Reading a minibinder interface on a DUF2507 protein

A histidine sits on a helix of our target, a DUF2507 domain-containing protein from Bacillaceae, with a glutamate and a lysine about a turn away on either side. Together with a nearby strand, this helix forms most of the site for a 90-residue minibinder.

Target sequence: MKQWGAVMSETNHQLKGYELIRNDVLQLVLGKEHDHLLYWVGKSLARKYKLEQIEELHTFFKQVYWGDLSLIKQKKNEWHYELSGEWMTKDDERSYQLEAGFLAETLETQFAVATAATYTKKGKAIRLTVHFDHKDSVAI

Starting binder: MTLDRIRRKIREARRRAERDPRWRIRSDDADGLELRVSRDDDGLAVGLVPEDEDNVYVTLVIDEDEEEEDYEYESVTIPAEDARRAVREA

Predicted starting complex, target first:
């Protein structure tokens, strides 16, 4: 089974490369503006990739190694998602502003309602909350 | 979450869409790999979407207050063959 071992070894190297860029390189390059800029980049990526159905968010997140995104709850003005991944230990210090910006903009475009997203770390997962302003937020 | 529960939820969602024009059925193909039964774009009863070549991501409503537009969901990834069977048999 050398082919299987080689494939898994190669996948682990690719994941380490992604993690290096995501956790270390972007932090060093963007500096103090890291979180703010990642959120904006996430929104820009959402405009580029323009998902047609909100259920496609799950598949996209898996494909780009952002994690398993699950819709947990919808309330009138907030939607709650859970995001999980094997790298999300208690020592995980990754910023999830990239994912938050992508999620917010995807839903904003889909529903034409001003949105913003925030997140909190909950155990070994991330809880993303999307806030909708159905009365035209002043935070434009 | 069992395949029988998924099948039952699909059947219930389809019946809902037949009786209530606010609920719509969208299906990508006859193989049942993509199915969406929802109220416009914000109330979901059932969602199936391919996760990868061999798997389908399933979202099911498990609690709802339609008047307040509050919904709770449960989701699971199942093999594509199981998803096709569930859709066919529902």
């Amino acid at each position: 089974m050398k082919q299987w071992g080689a494939v898994m070894s190669e996948t682990n190297h690719q994941l380490k490369g992604y993690e290096l860029i995501r956790n270390d390189v972007l932090q060093l390059v963007l500096g103090k503006e890291h979180d703010h800029l990642l959120y904006w980049v996430g929104k820009s990526l959402a405009r580029k990739y323009k998902l047609e159905q909100i259920e496609e968010l799950h598949t996209f997140f898996k494909q780009v190694y952002w994690g398993d995104l699950s819709l947990i709850k919808q309330k009138k003005n907030e939607w709650h998602y859970e995001l999980s991944g094997e790298w999300m230990t208690k020592d995980d210090e990754r910023s999830y502003q990239l994912e938050a910006g992508f999620l917010a903009e995807t839903l904003e475009t889909q529903f034409a309602v001003a949105t913003a997203a925030t997140y909190t770390k909950k155990g070994k997962a991330i809880r993303l909350t999307v806030h909708f302003d159905h009365k035209d937020s002043v935070a434009i | 979450m069992t395949l029988d529960r998924i099948r039952r939820k699909i059947r219930e969602a389809r019946r809902r869409a037949e009786r209530d024009p606010r609920w719509r059925i969208r299906s990508d193909d006859a193989d049942g790999l993509e199915l969406r039964v929802s109220r416009d774009d914000d109330g979901l009863a059932v969602g199936l979407v391919p996760e990868d070549e061999d798997n389908v991501y399933v979202t099911l409503v498990i609690d709802e207050d339609e008047e307040e537009e509050d919904y709770e969901y449960e989701s699971v990834t199942i093999p594509a063959e199981d998803a096709r069977r569930a859709v066919r048999e529902a």

The histidine is the target's His58, its neighbors are Glu55 and Lys62, and the strand runs from Leu69 to Lys75. The binder's fourth strand pairs with that strand, while its first three strands reach the helix. All structures and binding effects described here are computed by a prediction model, not measured in a laboratory. Each step makes a change to the template, the best design so far, and is judged against it.

What happens with E51G, which removes a side chain from the binder's second strand?

Result: Predicted affinity is lower, and the template stays. Glu51 lies against the target's His58 and Lys62, with a hydrogen bond to the histidine and a salt bridge to the lysine. Glycine holds no lasting contact. The binder's Asp52 takes up a bridge to Lys62 and its Tyr57 bonds to the backbone of target Leu69, apparently without making up the loss.

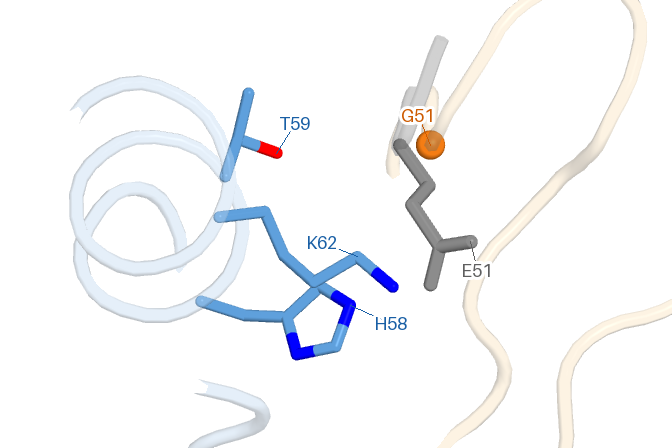
E51G beside target His58, Thr59 and Lys62, with the old side chain in gray, the new residue in orange and the target's residues in blue. Here and below, any dashes link polar atoms that lie close in one sampled model; a bond that most other predictions lack is treated as absent in the text.

Does it matter if D41S takes a negative charge out of a binder loop?

Result: Predicted binding is about the same, so Asp41 stays. Aspartate and serine both only graze the target's Phe111, which suggests that neither contributes much.

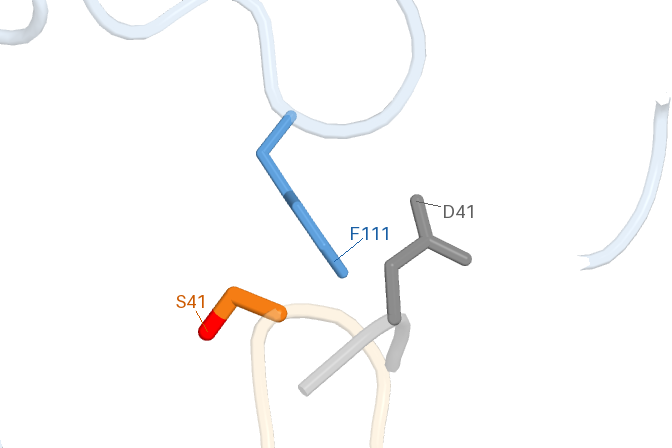
D41S near target Phe111, with the old binder laid onto the new pose.

How does the binder respond to E72A in its fourth strand?

Result: The predicted effect is neutral, and the change is not kept. Glu72 rests against the target's Lys73 and forms a salt bridge with it, whereas alanine just brushes target Ile72 and Lys73. Elsewhere, binder Arg26 meets target Gln53. The bridge may be worth little, as is common for charge pairs that water can reach.

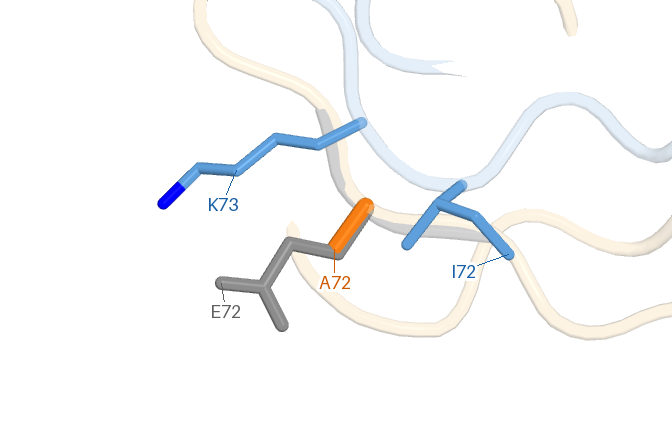
E72A with target Ile72 and Lys73.

What if E51L puts a hydrophobic side chain opposite the target helix?

Result: The change is computed to be unfavorable and is dropped. Leucine touches the target's Thr59 and Lys62, but it cannot reproduce the hydrogen bond to His58 or the salt bridge. Nonpolar contact seems a poor substitute for them.

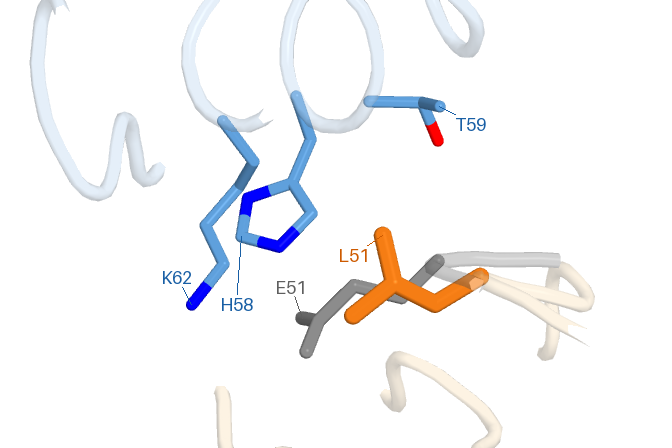
E51L with target His58, Thr59 and Lys62.

And E51T, which offers a small polar side chain in the same place?

Result: This is predicted to impair binding, so Glu51 remains. Threonine makes only glancing contact with the target's His58 and Thr59. It has no charge to pair with Lys62, and its hydroxyl probably falls short of the histidine.

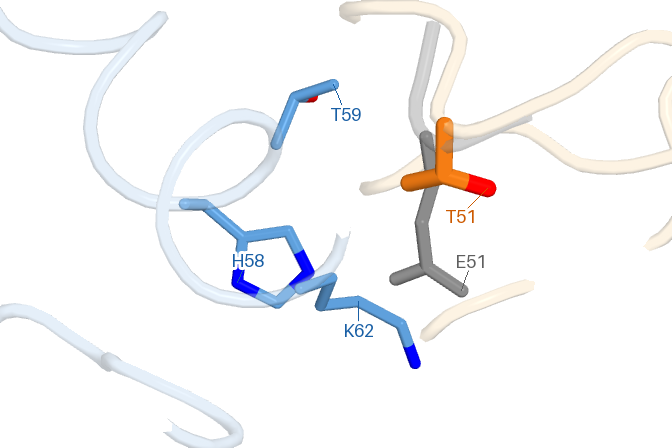
E51T facing target His58, Thr59 and Lys62.

What does Y73T do in the middle of the binder's fourth strand?

Result: The predicted effect is negative, and Tyr73 is retained. Threonine keeps the backbone pairing with target Ile72, the hydrogen bond to Gln74 and the contact with Leu71 and Ile72, but it no longer lies against Gln74 as tyrosine does.

Other contacts shift too. Hydrogen bonds from binder Pro50 to target Thr59 and from binder Tyr57 to target Ser70 disappear, as does the close fit of binder Glu72 against target Lys73. In exchange, binder Leu44 bonds to target Gln74 and binder Asp70 bridges to Lys73. The large ring may help seat the whole interface.

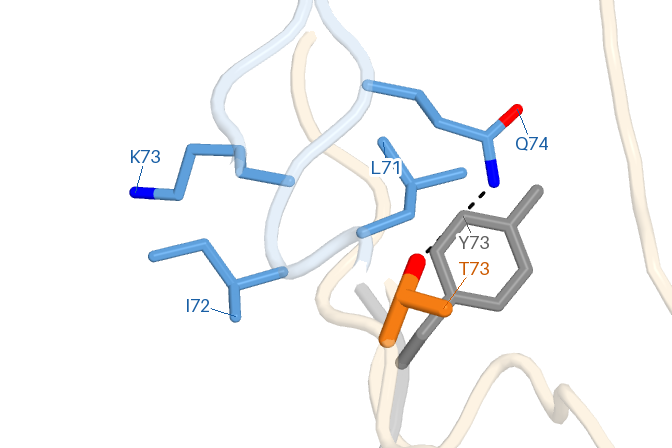
Y73T with target Leu71, Ile72, Lys73 and Gln74.

How does Y57L, an aliphatic replacement in the binder's third strand, compare?

Result: Predicted affinity is lower, leaving the template as it is. Leucine still meets the target's His58, but the hydrogen bonds to target Ser70 from binder positions 57 and 75 are gone. Those bonds need not be the cause, since the ring has gone too, and leucine may fill the space between helix and strand less well.

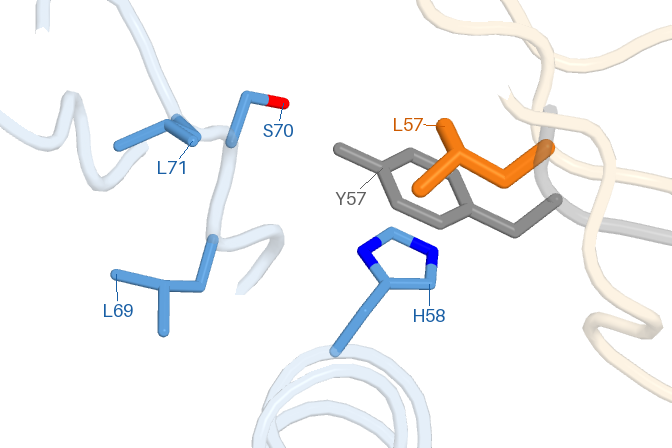
Y57L with target His58, Leu69, Ser70 and Leu71.

What follows when D42G places a glycine in a binder loop?

Result: The change is computed to be favorable, and this design becomes the template. Position 42 keeps its backbone hydrogen bond to the target's Gln74, while binder Ser75 loses its bond to target Ser70. These contacts do not explain the gain. Perhaps glycine, with its wider range of backbone angles, relaxes the loop.

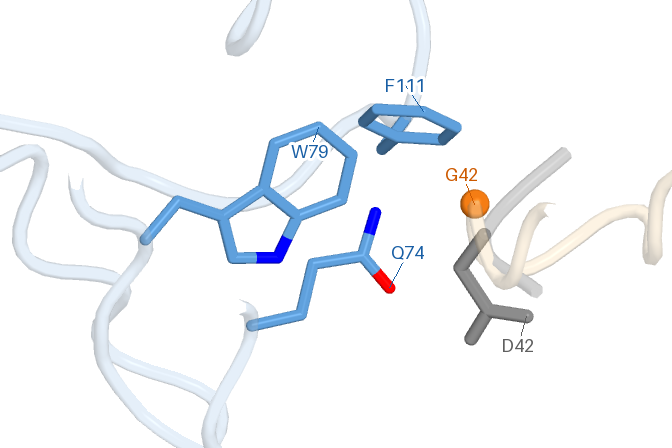
D42G with target Gln74, Trp79 and Phe111.

What about E51D, which keeps the binder's charge but shortens the side chain by one carbon?

Result: It is predicted to impair binding and is set aside. Aspartate preserves the hydrogen bond to target His58 and the salt bridge to Lys62, which binder Asp52 now also engages. What it loses is glutamate's snug contact with the histidine, so reach appears to matter as well as charge.

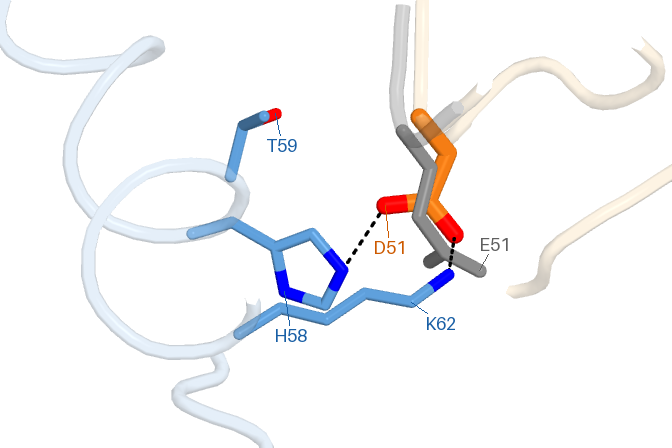
E51D beside target His58, Thr59 and Lys62.

How does the same shortening play out in the binder's fourth strand, as E72D?

Result: Predicted affinity is essentially unchanged, and Glu72 stays. Aspartate retains the salt bridge to the target's Lys73 without lying along it, and binder Glu69 comes against target Lys76. Length seems unimportant here.

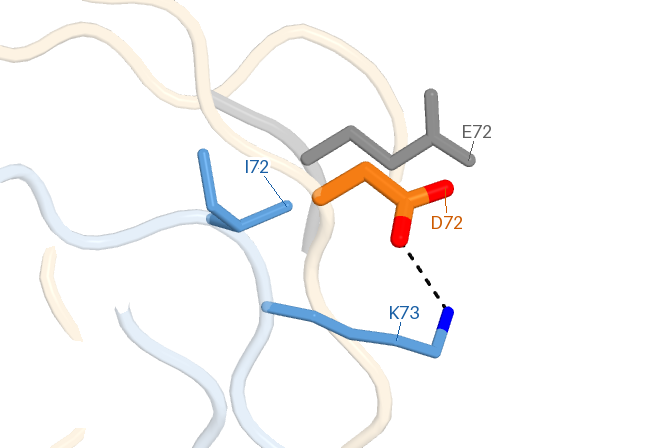
E72D with target Ile72 and Lys73.

What is the effect of D70P, a proline early in the binder's fourth strand?

Result: The predicted effect is negative, so the template keeps Asp70. Aspartate contacts the target's Lys75, and proline touches both Lys73 and Lys75. Binder Glu69 gains contact and a hydrogen bond with target Lys76, and binder Tyr73 reaches Lys73, but binder Tyr71 no longer rests on target Gln74. Proline's rigid backbone may distort the paired strand at a cost that the added contacts do not repay.

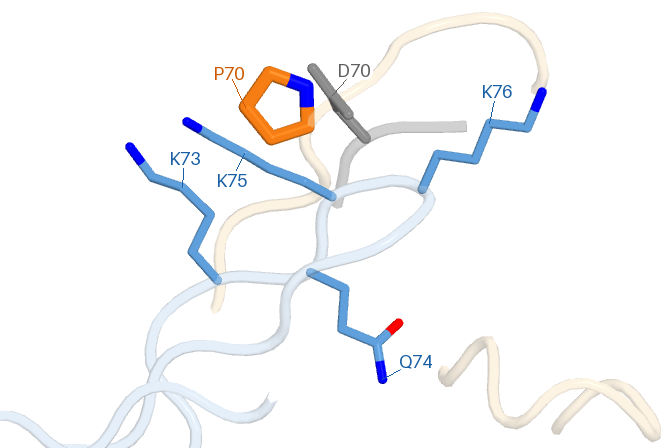
D70P with target Lys73, Gln74, Lys75 and Lys76.

What comes of G47R, which adds a long, positive side chain to the binder's second strand?

Result: The change is computed to be unfavorable and is not carried forward. Gly47 has no stable contact with the target. Arginine reaches the target's Glu55 but forms no salt bridge with it. The binder's Arg36 already pairs with that glutamate, so another arginine may only crowd the area.

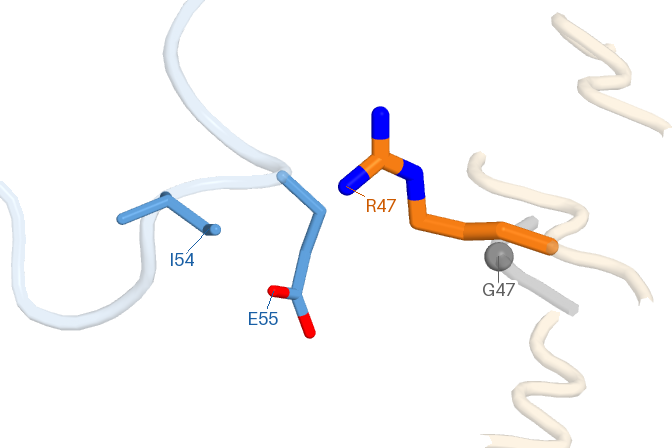
G47R with target Ile54 and Glu55.

How does S75L fare, farther along the binder's fourth strand?

Result: Predicted affinity is far lower, and Ser75 stays. In the template, this serine only skims the target's Ser70 and Leu71. Leucine presses against Ser70, and binder Glu69 picks up contact with target Lys76. A bulky nonpolar group beside a polar hydroxyl could disturb the strand pairing, though the contacts alone do not account for so large a drop.

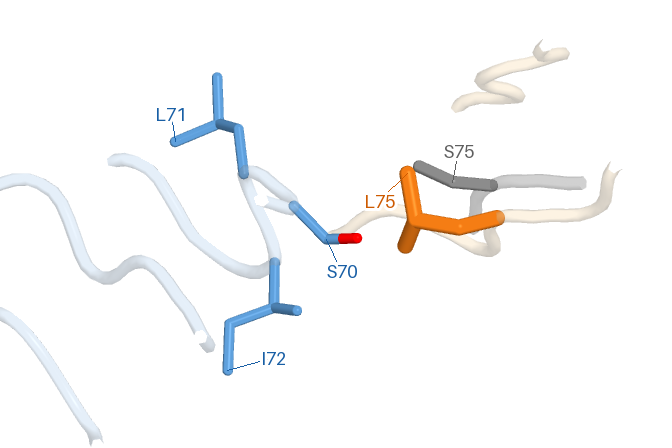
S75L with target Ser70, Leu71 and Ile72.

What happens when Y57F removes just the hydroxyl from the binder's third-strand tyrosine?

Result: This is predicted to improve binding, and Phe57 joins Gly42 in the template. The ring stays against the target's His58 and now lies against Ser70 instead of hydrogen bonding to it. Read alongside Y57L, this suggests that the aromatic ring is the useful part and the hydroxyl is dispensable.

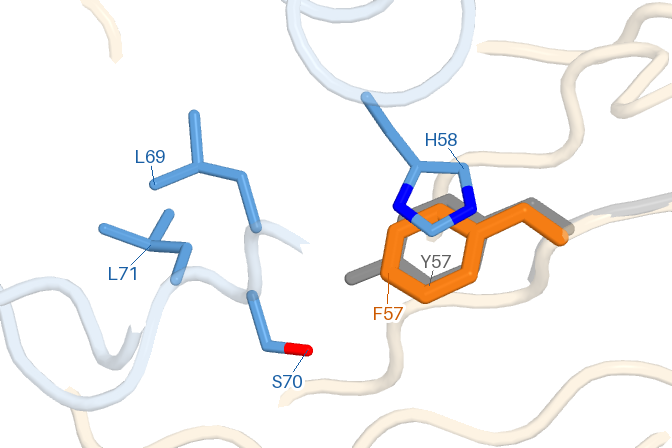
Y57F with target His58, Leu69, Ser70 and Leu71.

What does a charge reversal, E51R, do in the binder's second strand?

Result: The predicted effect is strongly negative, and the change is discarded. Arginine still contacts the target's His58 and Lys62 and even finds a salt bridge with target Asp68. However, it brings a positive charge close to Lys62, and turning that attraction into repulsion probably explains the size of the loss.

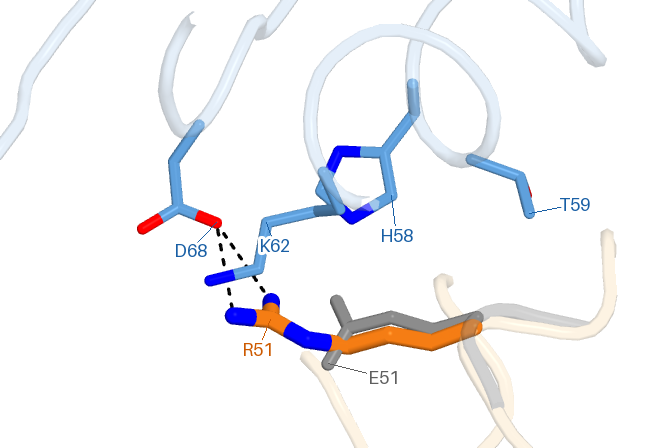
E51R with target His58, Thr59, Lys62 and Asp68.

Where does E72Y, an uncharged ring in the binder's fourth strand, leave the design?

Result: The change is computed to be neutral, so the template is unaltered. Tyrosine lies against the target's Lys73 without a salt bridge. With alanine, aspartate and tyrosine all roughly matching glutamate, this position looks tolerant.

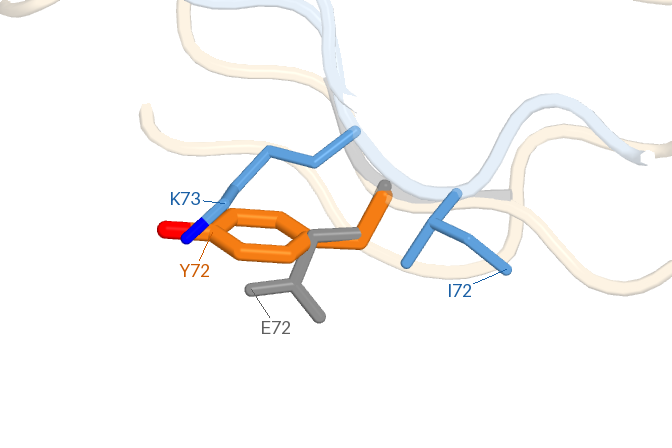
E72Y with target Ile72 and Lys73.

What about A45L, which enlarges a nonpolar side chain in the binder's second strand?

Result: Predicted affinity is higher, and Leu45 enters the template. Neither alanine nor leucine holds a persistent contact with the target, so the interface offers no explanation. Leucine may support the binder's own fold, since it generally suits strands better than alanine does.

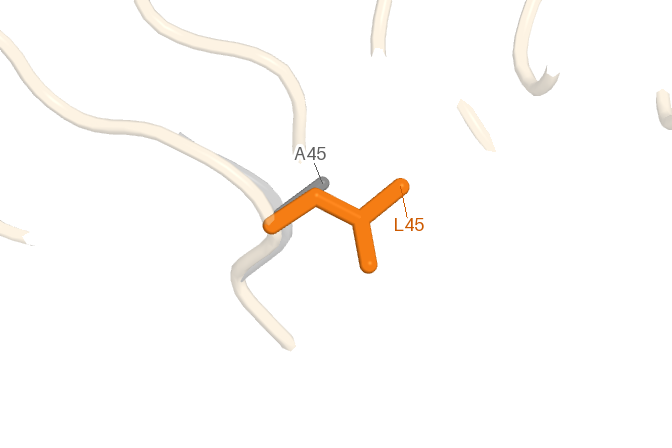
A45L in the binder, with no target residue close enough to be drawn.

The best design overall is D42G+A45L+Y57F. It is predicted to bind far better than the starting design, and its interface is modelled with confidence.

Final binder: MTLDRIRRKIREARRRAERDPRWRIRSDDADGLELRVSRDDGGLLVGLVPEDEDNVFVTLVIDEDEEEEDYEYESVTIPAEDARRAVREA

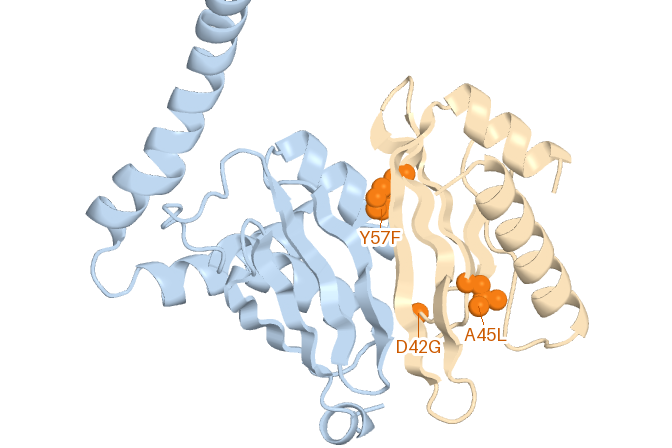
The final complex, with the target in pale blue, the binder in pale orange and the side chains that differ from the start as orange spheres.

What, then, does this target want from a binder? Along the helix, the predictions favor glutamate at binder position 51, with the charge and reach to engage target His58 and Lys62, and phenylalanine at 57, against target His58 and Ser70. Binder Arg36 pairs with target Glu55 and the backbone of binder Pro50 bonds to target Thr59, although no step tests either.

Along the target strand, the modelled interface rests on backbone pairing of binder Tyr71 with target Gln74 and of binder Tyr73 with target Ile72, with tyrosine preferred over threonine at 73. The predictions also favor glycine at binder position 42 and leucine at 45, possibly for the binder's own shape, while 41 and 72 tolerate the replacements tried. They argue against shorter or uncharged residues at 51, leucine at 57, proline at 70 and arginine at 47, and most strongly against a positive charge at 51 or the bulk of leucine at 75.